# A two-helix minibinder against an EthD domain protein

The starting design is a 69-residue minibinder that lays two helices against a mostly helical patch of an EthD domain-containing protein from Gammaproteobacteria.

Target: MMKLICIVKRLPELSYEEFLDHWCYQHADLIKKYADVLGINRYVQSQSIESREIQSQMTSLRNMTDFDFDGIAELWYPSLEIHLNSRNTLEGAQALEEIIADEKRFIDLSRSRMWYSCEYTVL

Starting binder: SRAERVQDILLDQKAAYISILQNVDPGDKETIRLASKQLGNAENAIPELFEQEDPAARREGRPPLPRRS

In silico complex, binder last:
């Protein structure tokens, strides 16, 4: 099982509410539409918990520097190979074009990050 | 056009896998296997895109799109 982790920063002209509206509805619908083509087993969007005060207590206890992002998307695939195969077919490249085009409508890709990972369950 | 953006994605992926194969440790057989397979997939998808566009253009009465390399 392979997981893609995305740290997402919204376009500067969008409010957080505008970002969430696009992400949770329009973009989520595109992911659902192309989940089979792209081999996506599970898709999860994580939003920041609203209390800035509680968030600040946690990070300042550890002397953490600020990391300004708006959400995390996680996508699970059966394997890295299945993920790569799906993106390198005509049908997969067509799906990817539509998804990237939609990302550009609400995500600042230059300030966002993605990486492949595998999970090790400790609890 | 959308077809041109799809072509650009496939060409970028092809170029990425060529670069990987040029720089990979020869002993890393799994990376070589994966990259070689993905290069072949991308190379096969490009002419498939042009074949798809040619029939659509004929049904709509437009001339076929010229190929790009």
């Amino acid at each position: 099982m392979m997981k893609l982790i995305c740290i997402v920063k919204r376009l500067p002209e969008l409010s957080y509410e505008e970002f969430l509206d696009h992400w949770c509805y329009q973009h989520a619908d595109l992911i659902k539409k192309y989940a089979d083509v792209l081999g996506i087993n599970r898709y999860v969007q994580s939003q920041s918990i609203e209390s800035r005060e509680i968030q600040s207590q946690m990070t300042s206890l550890r002397n953490m520097t600020d990391f300004d992002f708006d959400g995390i998307a996680e996508l699970w695939y059966p394997s890295l190979e299945i993920h790569l195969n799906s993106r390198n077919t005509l049908e997969g490249a067509q799906a990817l074009e539509e998804i990237i085009a939609d990302e550009k409508r609400f995500i600042d890709l230059s300030r966002s990050r993605m990486w492949y990972s595998c999970e090790y369950t400790v609890l | 056009s959308r077809a041109e953006r799809v072509q650009d994605i496939l060409l970028d992926q092809k170029a990425a896998y060529i670069s990987i194969l040029q720089n990979v440790d020869p002993g890393d057989k799994e990376t070589i296997r994966l990259a070689s397979k993905q290069l072949g997939n991308a190379e096969n998808a490009i002419p498939e895109l042009f074949e798809q566009e040619d029939p659509a253009a004929r049904r709509e009465g437009r001339p076929p799109l010229p190929r790009r390399s």

Binder helix 1 runs along the target's A93 to E98 and reaches R87. Helix 2 stretches from the target's E81, past N88, to L90 and Q94. All structures and binding effects here are computed, not measured. Each step alters the best design so far, called the reference.

## Charged edges and the polar middle

A quick pass on R2H with N41I predicts a large loss of binding. In the reference, binder R2 forms salt bridges with target E97 and E98, while binder N41 rests on target N88. Histidine is shorter and mostly uncharged, and isoleucine puts hydrocarbon beside a polar amide. Either could matter, but the variant has no reliable pose to inspect.

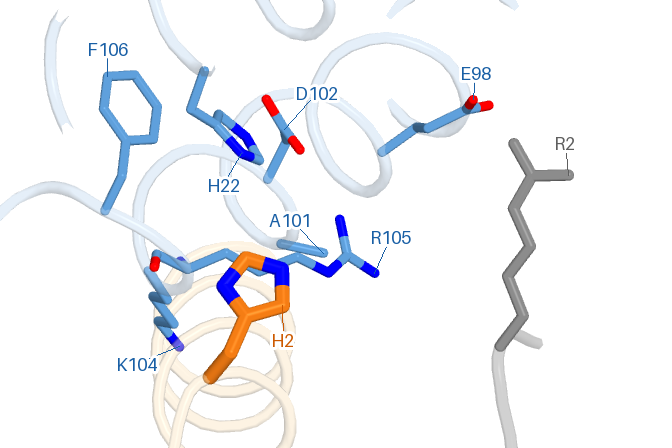
R2H laid onto the reference pose near target E98, K104 and R105, with the old side chain gray, the new one orange and target residues blue. The close-ups each come from a single predicted structure, whose polar contacts are dashed; the text goes by what most predictions agree on, which may be fewer bonds.

When L34N is introduced, predicted binding declines sharply. The asparagine still touches target E81, but binder R33 and K37 lose their salt bridges to it, and binder Q13 loses its hydrogen bond to the target's R87 backbone. Leucine, which favors helices more than asparagine does, may hold its charged neighbors in position.

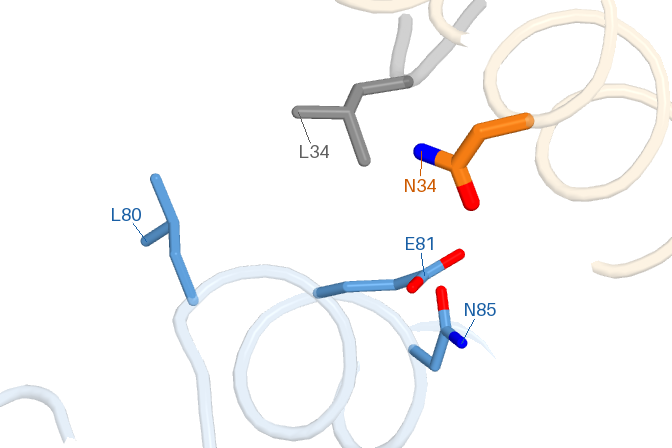
L34N beside target L80, E81 and N85.

Modelled binding strength for Q13A is far lower than for the reference. Alanine cannot make the glutamine's hydrogen bond to the backbone of target R87. No dependable pose emerges, which suggests that this bond helps locate helix 1.

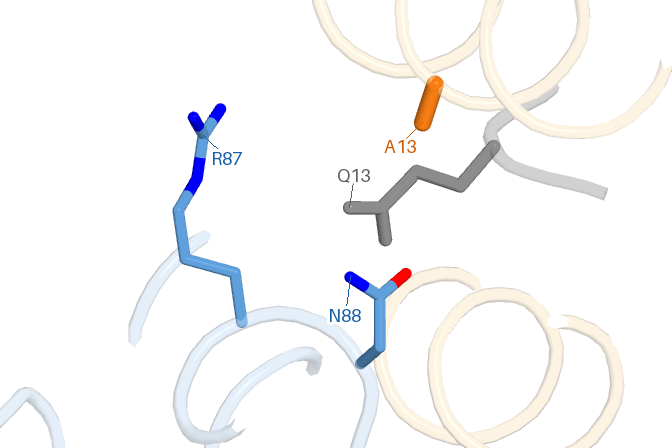
Q13A laid onto the reference pose, with target R87 and N88.

The variant with R2M and E48R is predicted to bind much less strongly. The binder shifts: M2 lies against target L80, away from the acidic pair that arginine engaged, and R48 has no steady contact where glutamate leaned on target L90. Both changes alter charge, and their effects cannot be separated.

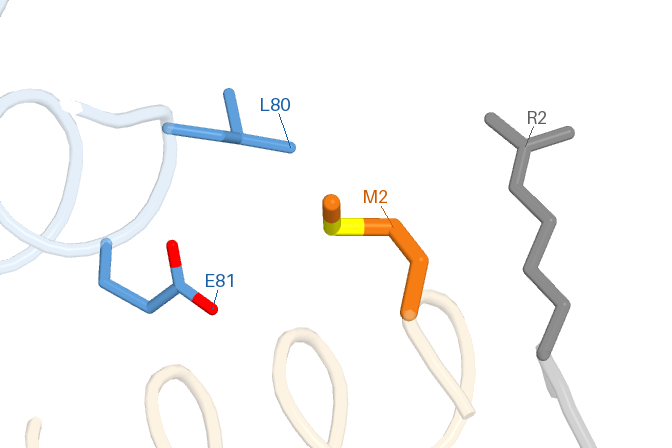
R2M near target L80 and E81, with the old binder laid onto the new pose.

## In and around the contact face

For P47E, the computed result is a gain in binding over the reference. Neither residue makes steady contact with the target. Proline disrupts helices, so replacing it plausibly regularizes helix 2. Elsewhere, binder Y17 gains a hydrogen bond to target N88, binder Q38 and Q52 each lose one, and binder E30 comes near the like-charged target E81. P47E is carried forward in the new reference.

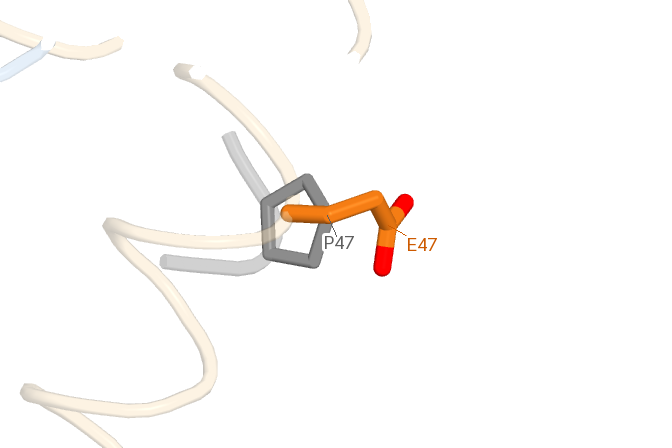
P47E, with no target residue close enough to draw.

Y17F seems, in the prediction, to hurt binding. Removing the hydroxyl removes the hydrogen bond to target N88, and the ring sits against target L84 instead. That nonpolar contact apparently does not make up the difference.

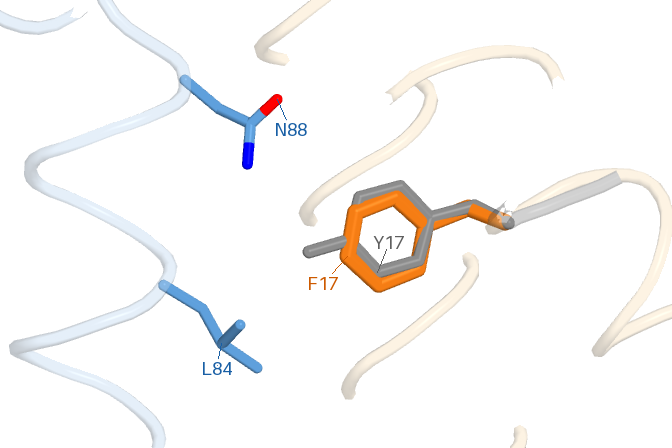
Y17F with target L84 and N88.

With E48F in the reference, expected binding falls steeply. Glutamate lies against target L90, so phenylalanine might look like a natural partner, yet the variant has no trustworthy pose. With E48R also part of a large loss, the negative charge may matter, though the contacts do not show why.

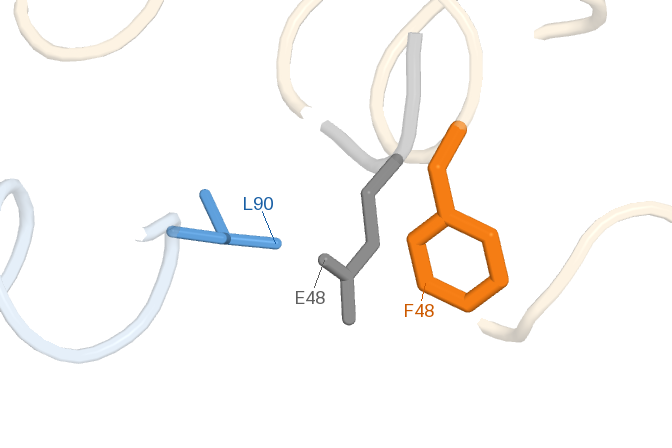
E48F laid onto the reference pose beside target L90.

## Helix 1 and the surface around A93

Predicted binding strength for I9L with P66R is higher than for the reference. Leucine keeps isoleucine's contacts with target L96 and E97 and adds A93, perhaps because branching farther from the backbone fits this surface better. Binder position 66 lies in a loop and has no steady target contact before or after. Neither change is tested alone, and both enter the new reference.

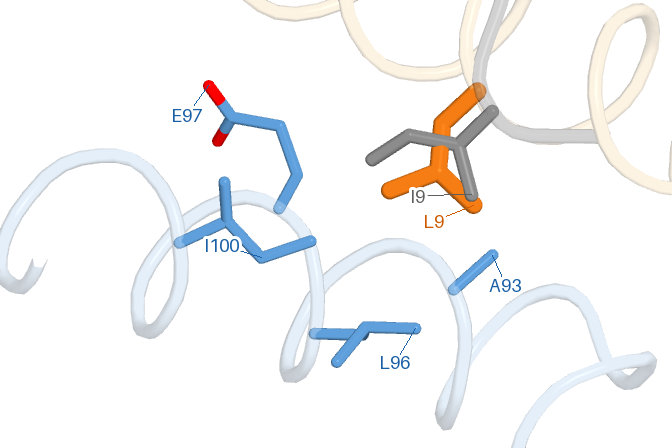
I9L among target A93, L96, E97 and I100.

The R5M variant is computed to bind about as strongly as the reference, which is kept. Methionine gives up the salt bridge to target E97 but still lies against that residue. The charge at binder position 5 appears dispensable.

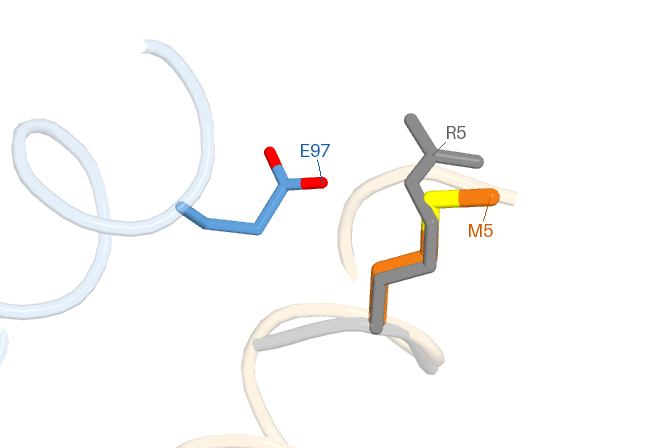
R5M beside target E97.

## Around the target's N88 and L90

For Q13R with A45S, the modelled result is a loss of binding. In the reference, binder Q13 hydrogen-bonds to both target N88 and the R87 backbone, whereas arginine keeps only the N88 bond. Serine retains alanine's contacts with target T89 and L90 and adds hydrogen bonds to the N88 and L90 backbone. Whichever change is responsible, extra hydrogen bonds do not ensure a better design.

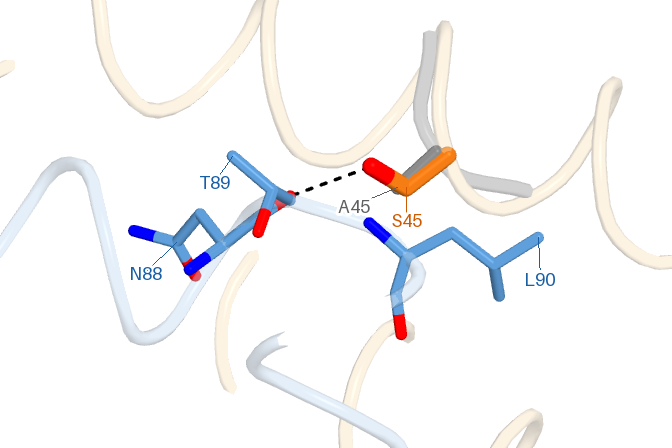
A45S with target N88, T89 and L90.

A quick look at N41H with L49Y predicts much weaker binding. Histidine only grazes target N85 and N88, where asparagine sat against N88. Tyrosine still touches target L90 as leucine did, but binder A45 and Q52 lose their contacts with it.

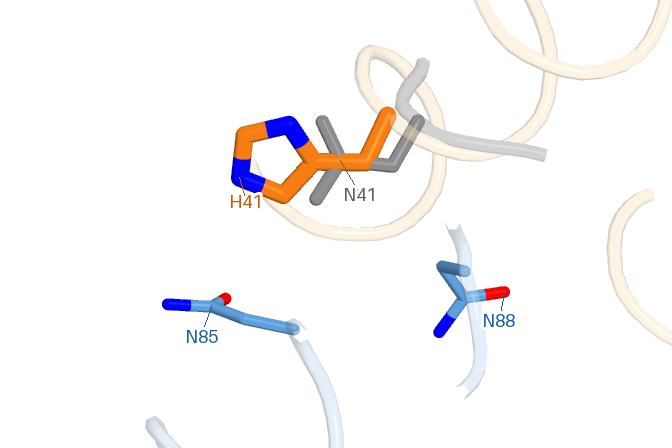
N41H near target N85 and N88.

When L49Y is introduced alone, predicted binding again drops sharply. Tyrosine stays on target L90, and binder A45 again loses that contact, so the larger ring may be crowding its neighbor away. This change suffices for a large loss, leaving the effect of N41H unknown.

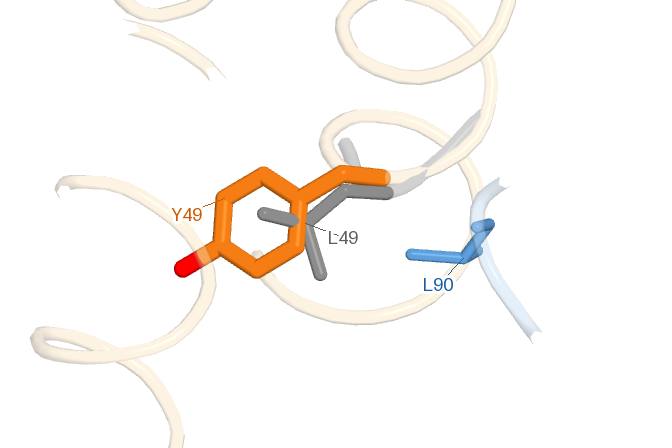
L49Y against target L90.

## Side chains along both helices

Computed binding strength for L9F with L34F is lower than for the reference. Binder F9 keeps target A93 and L96 but trades E97 for R87, while F34 adds target L84 to its E81 contact. Meanwhile, binder V6 loses target A93, and binder Q13 loses its bond to the R87 backbone. One or both rings may displace useful neighbors.

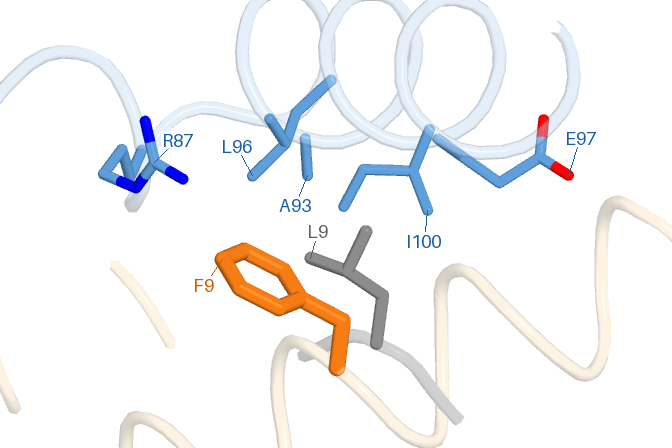
L9F among target R87, A93, L96, E97 and I100.

The A45Q variant is expected to bind far less strongly. Glutamine keeps the contacts with target T89 and L90 and adds a hydrogen bond to the L90 backbone, so the contacts alone do not explain the loss. Together with the serine variant, it suggests that this spot suits a small, nonpolar residue.

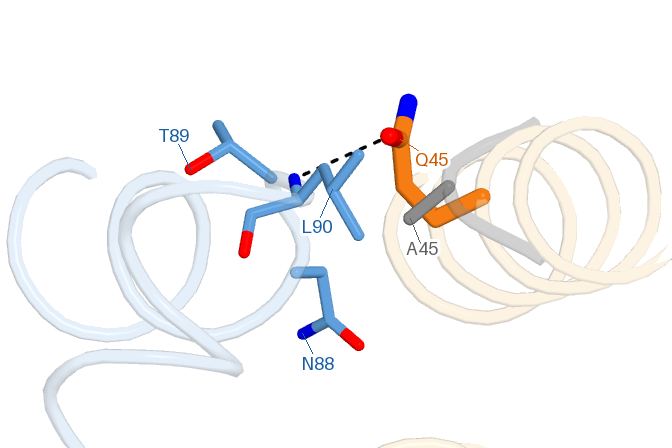
A45Q with target N88, T89 and L90.

For L10K with N41L, the prediction is a large loss of binding, with no credible pose. Lysine puts a charge where leucine covered target A93, and leucine removes the amide that faced target N88. Both are plausible mismatches, but neither is isolated.

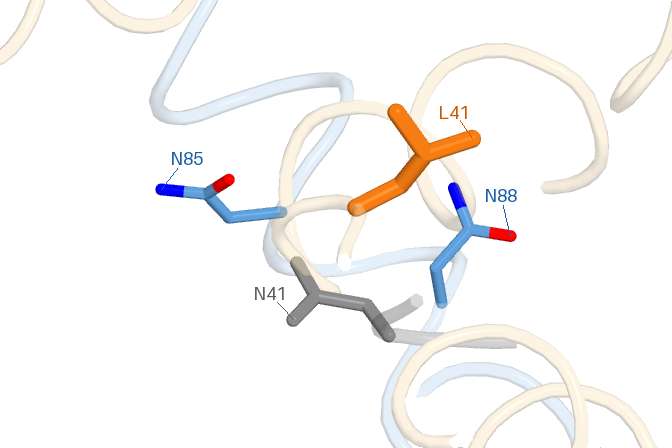
N41L laid onto the reference pose near target N85 and N88.

A42Y seems roughly neutral for predicted binding, and the reference stands. Alanine only brushes target N88, whereas tyrosine lies against R87 and N88 and hydrogen-bonds to the R87 backbone. Binder A45 loses target L90, which may offset those gains.

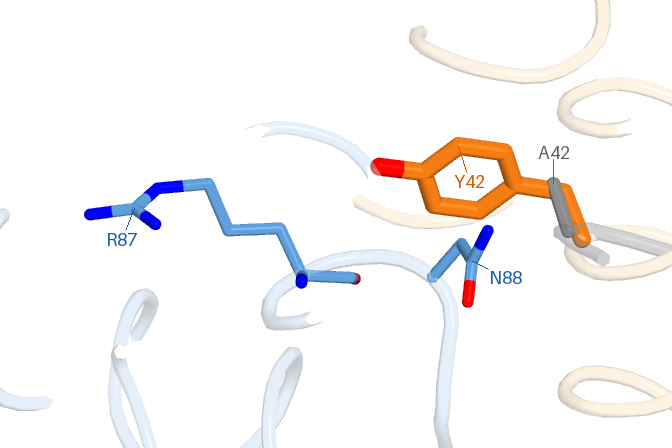
A42Y with target R87 and N88.

## Facing the target's E97

When R5N is introduced, modelled binding holds about steady, so the reference keeps R5. Asparagine stays against target E97 and replaces the salt bridge with a hydrogen bond. As with methionine, a neutral side chain seems adequate here.

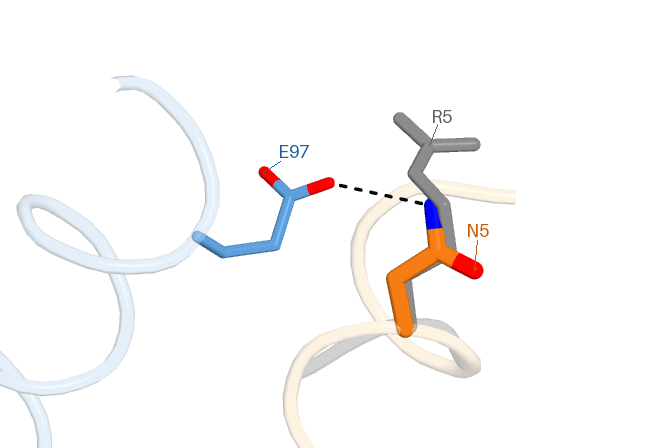
R5N beside target E97.

Predicted binding strength for L9E is far below that of the reference. Leucine lies against target A93, L96 and E97, while glutamate only skims R87, L96 and I100. Binder Q13 also loses both hydrogen bonds. An acid is probably ill suited to a nonpolar surface bordered by the target's own E97.

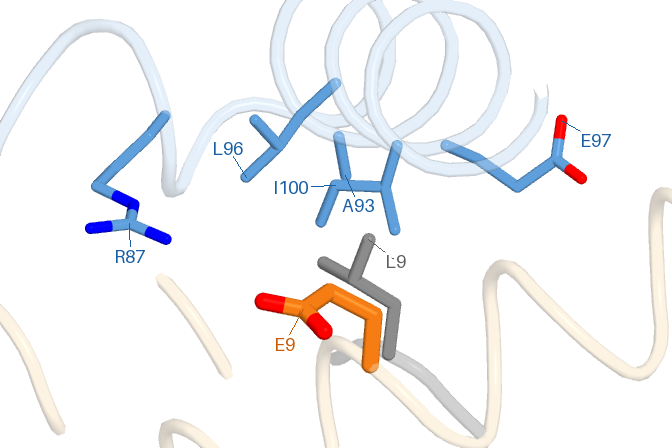
L9E among target R87, A93, L96, E97 and I100.

## The resulting design

The best design carries P47E, I9L and P66R. It has a confidently modelled interface and is predicted to bind far better than the start.

Final binder: SRAERVQDLLLDQKAAYISILQNVDPGDKETIRLASKQLGNAENAIEELFEQEDPAARREGRPPLRRRS

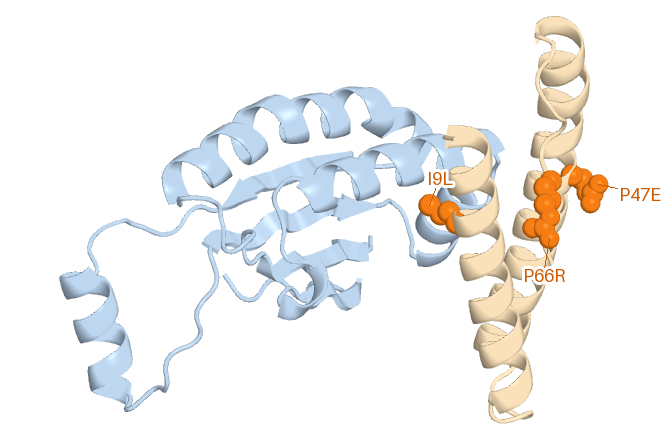
The final complex, with the target pale blue, the binder pale orange and side chains that differ from the start as orange spheres.

## What this target wants

The predictions favor aliphatic side chains on the target's A93 and L96, supplied by binder V6, L9 and L10, and a close fit around target L90 from binder A45, E48 and L49. In the polar middle, they favor binder Q13 bonding to the target's R87 backbone and N88, with Q38 and N41 alongside. They also favor tyrosine at binder position 17, although its hydrogen bond is not evident in the final model.

At the edges, binder R2 pairs with target E97 and E98, while binder R33 and K37 pair with target E81, apparently supported by L34. The case for keeping R2, L10 and N41 rests on paired changes only. Binder position 5 accepts neutral residues, and position 42 has room for tyrosine.

The predictions argue against an acid at binder position 9, alanine at 13, asparagine at 34, glutamine at 45, aromatic rings at 48 or 49, and proline at 47 within helix 2.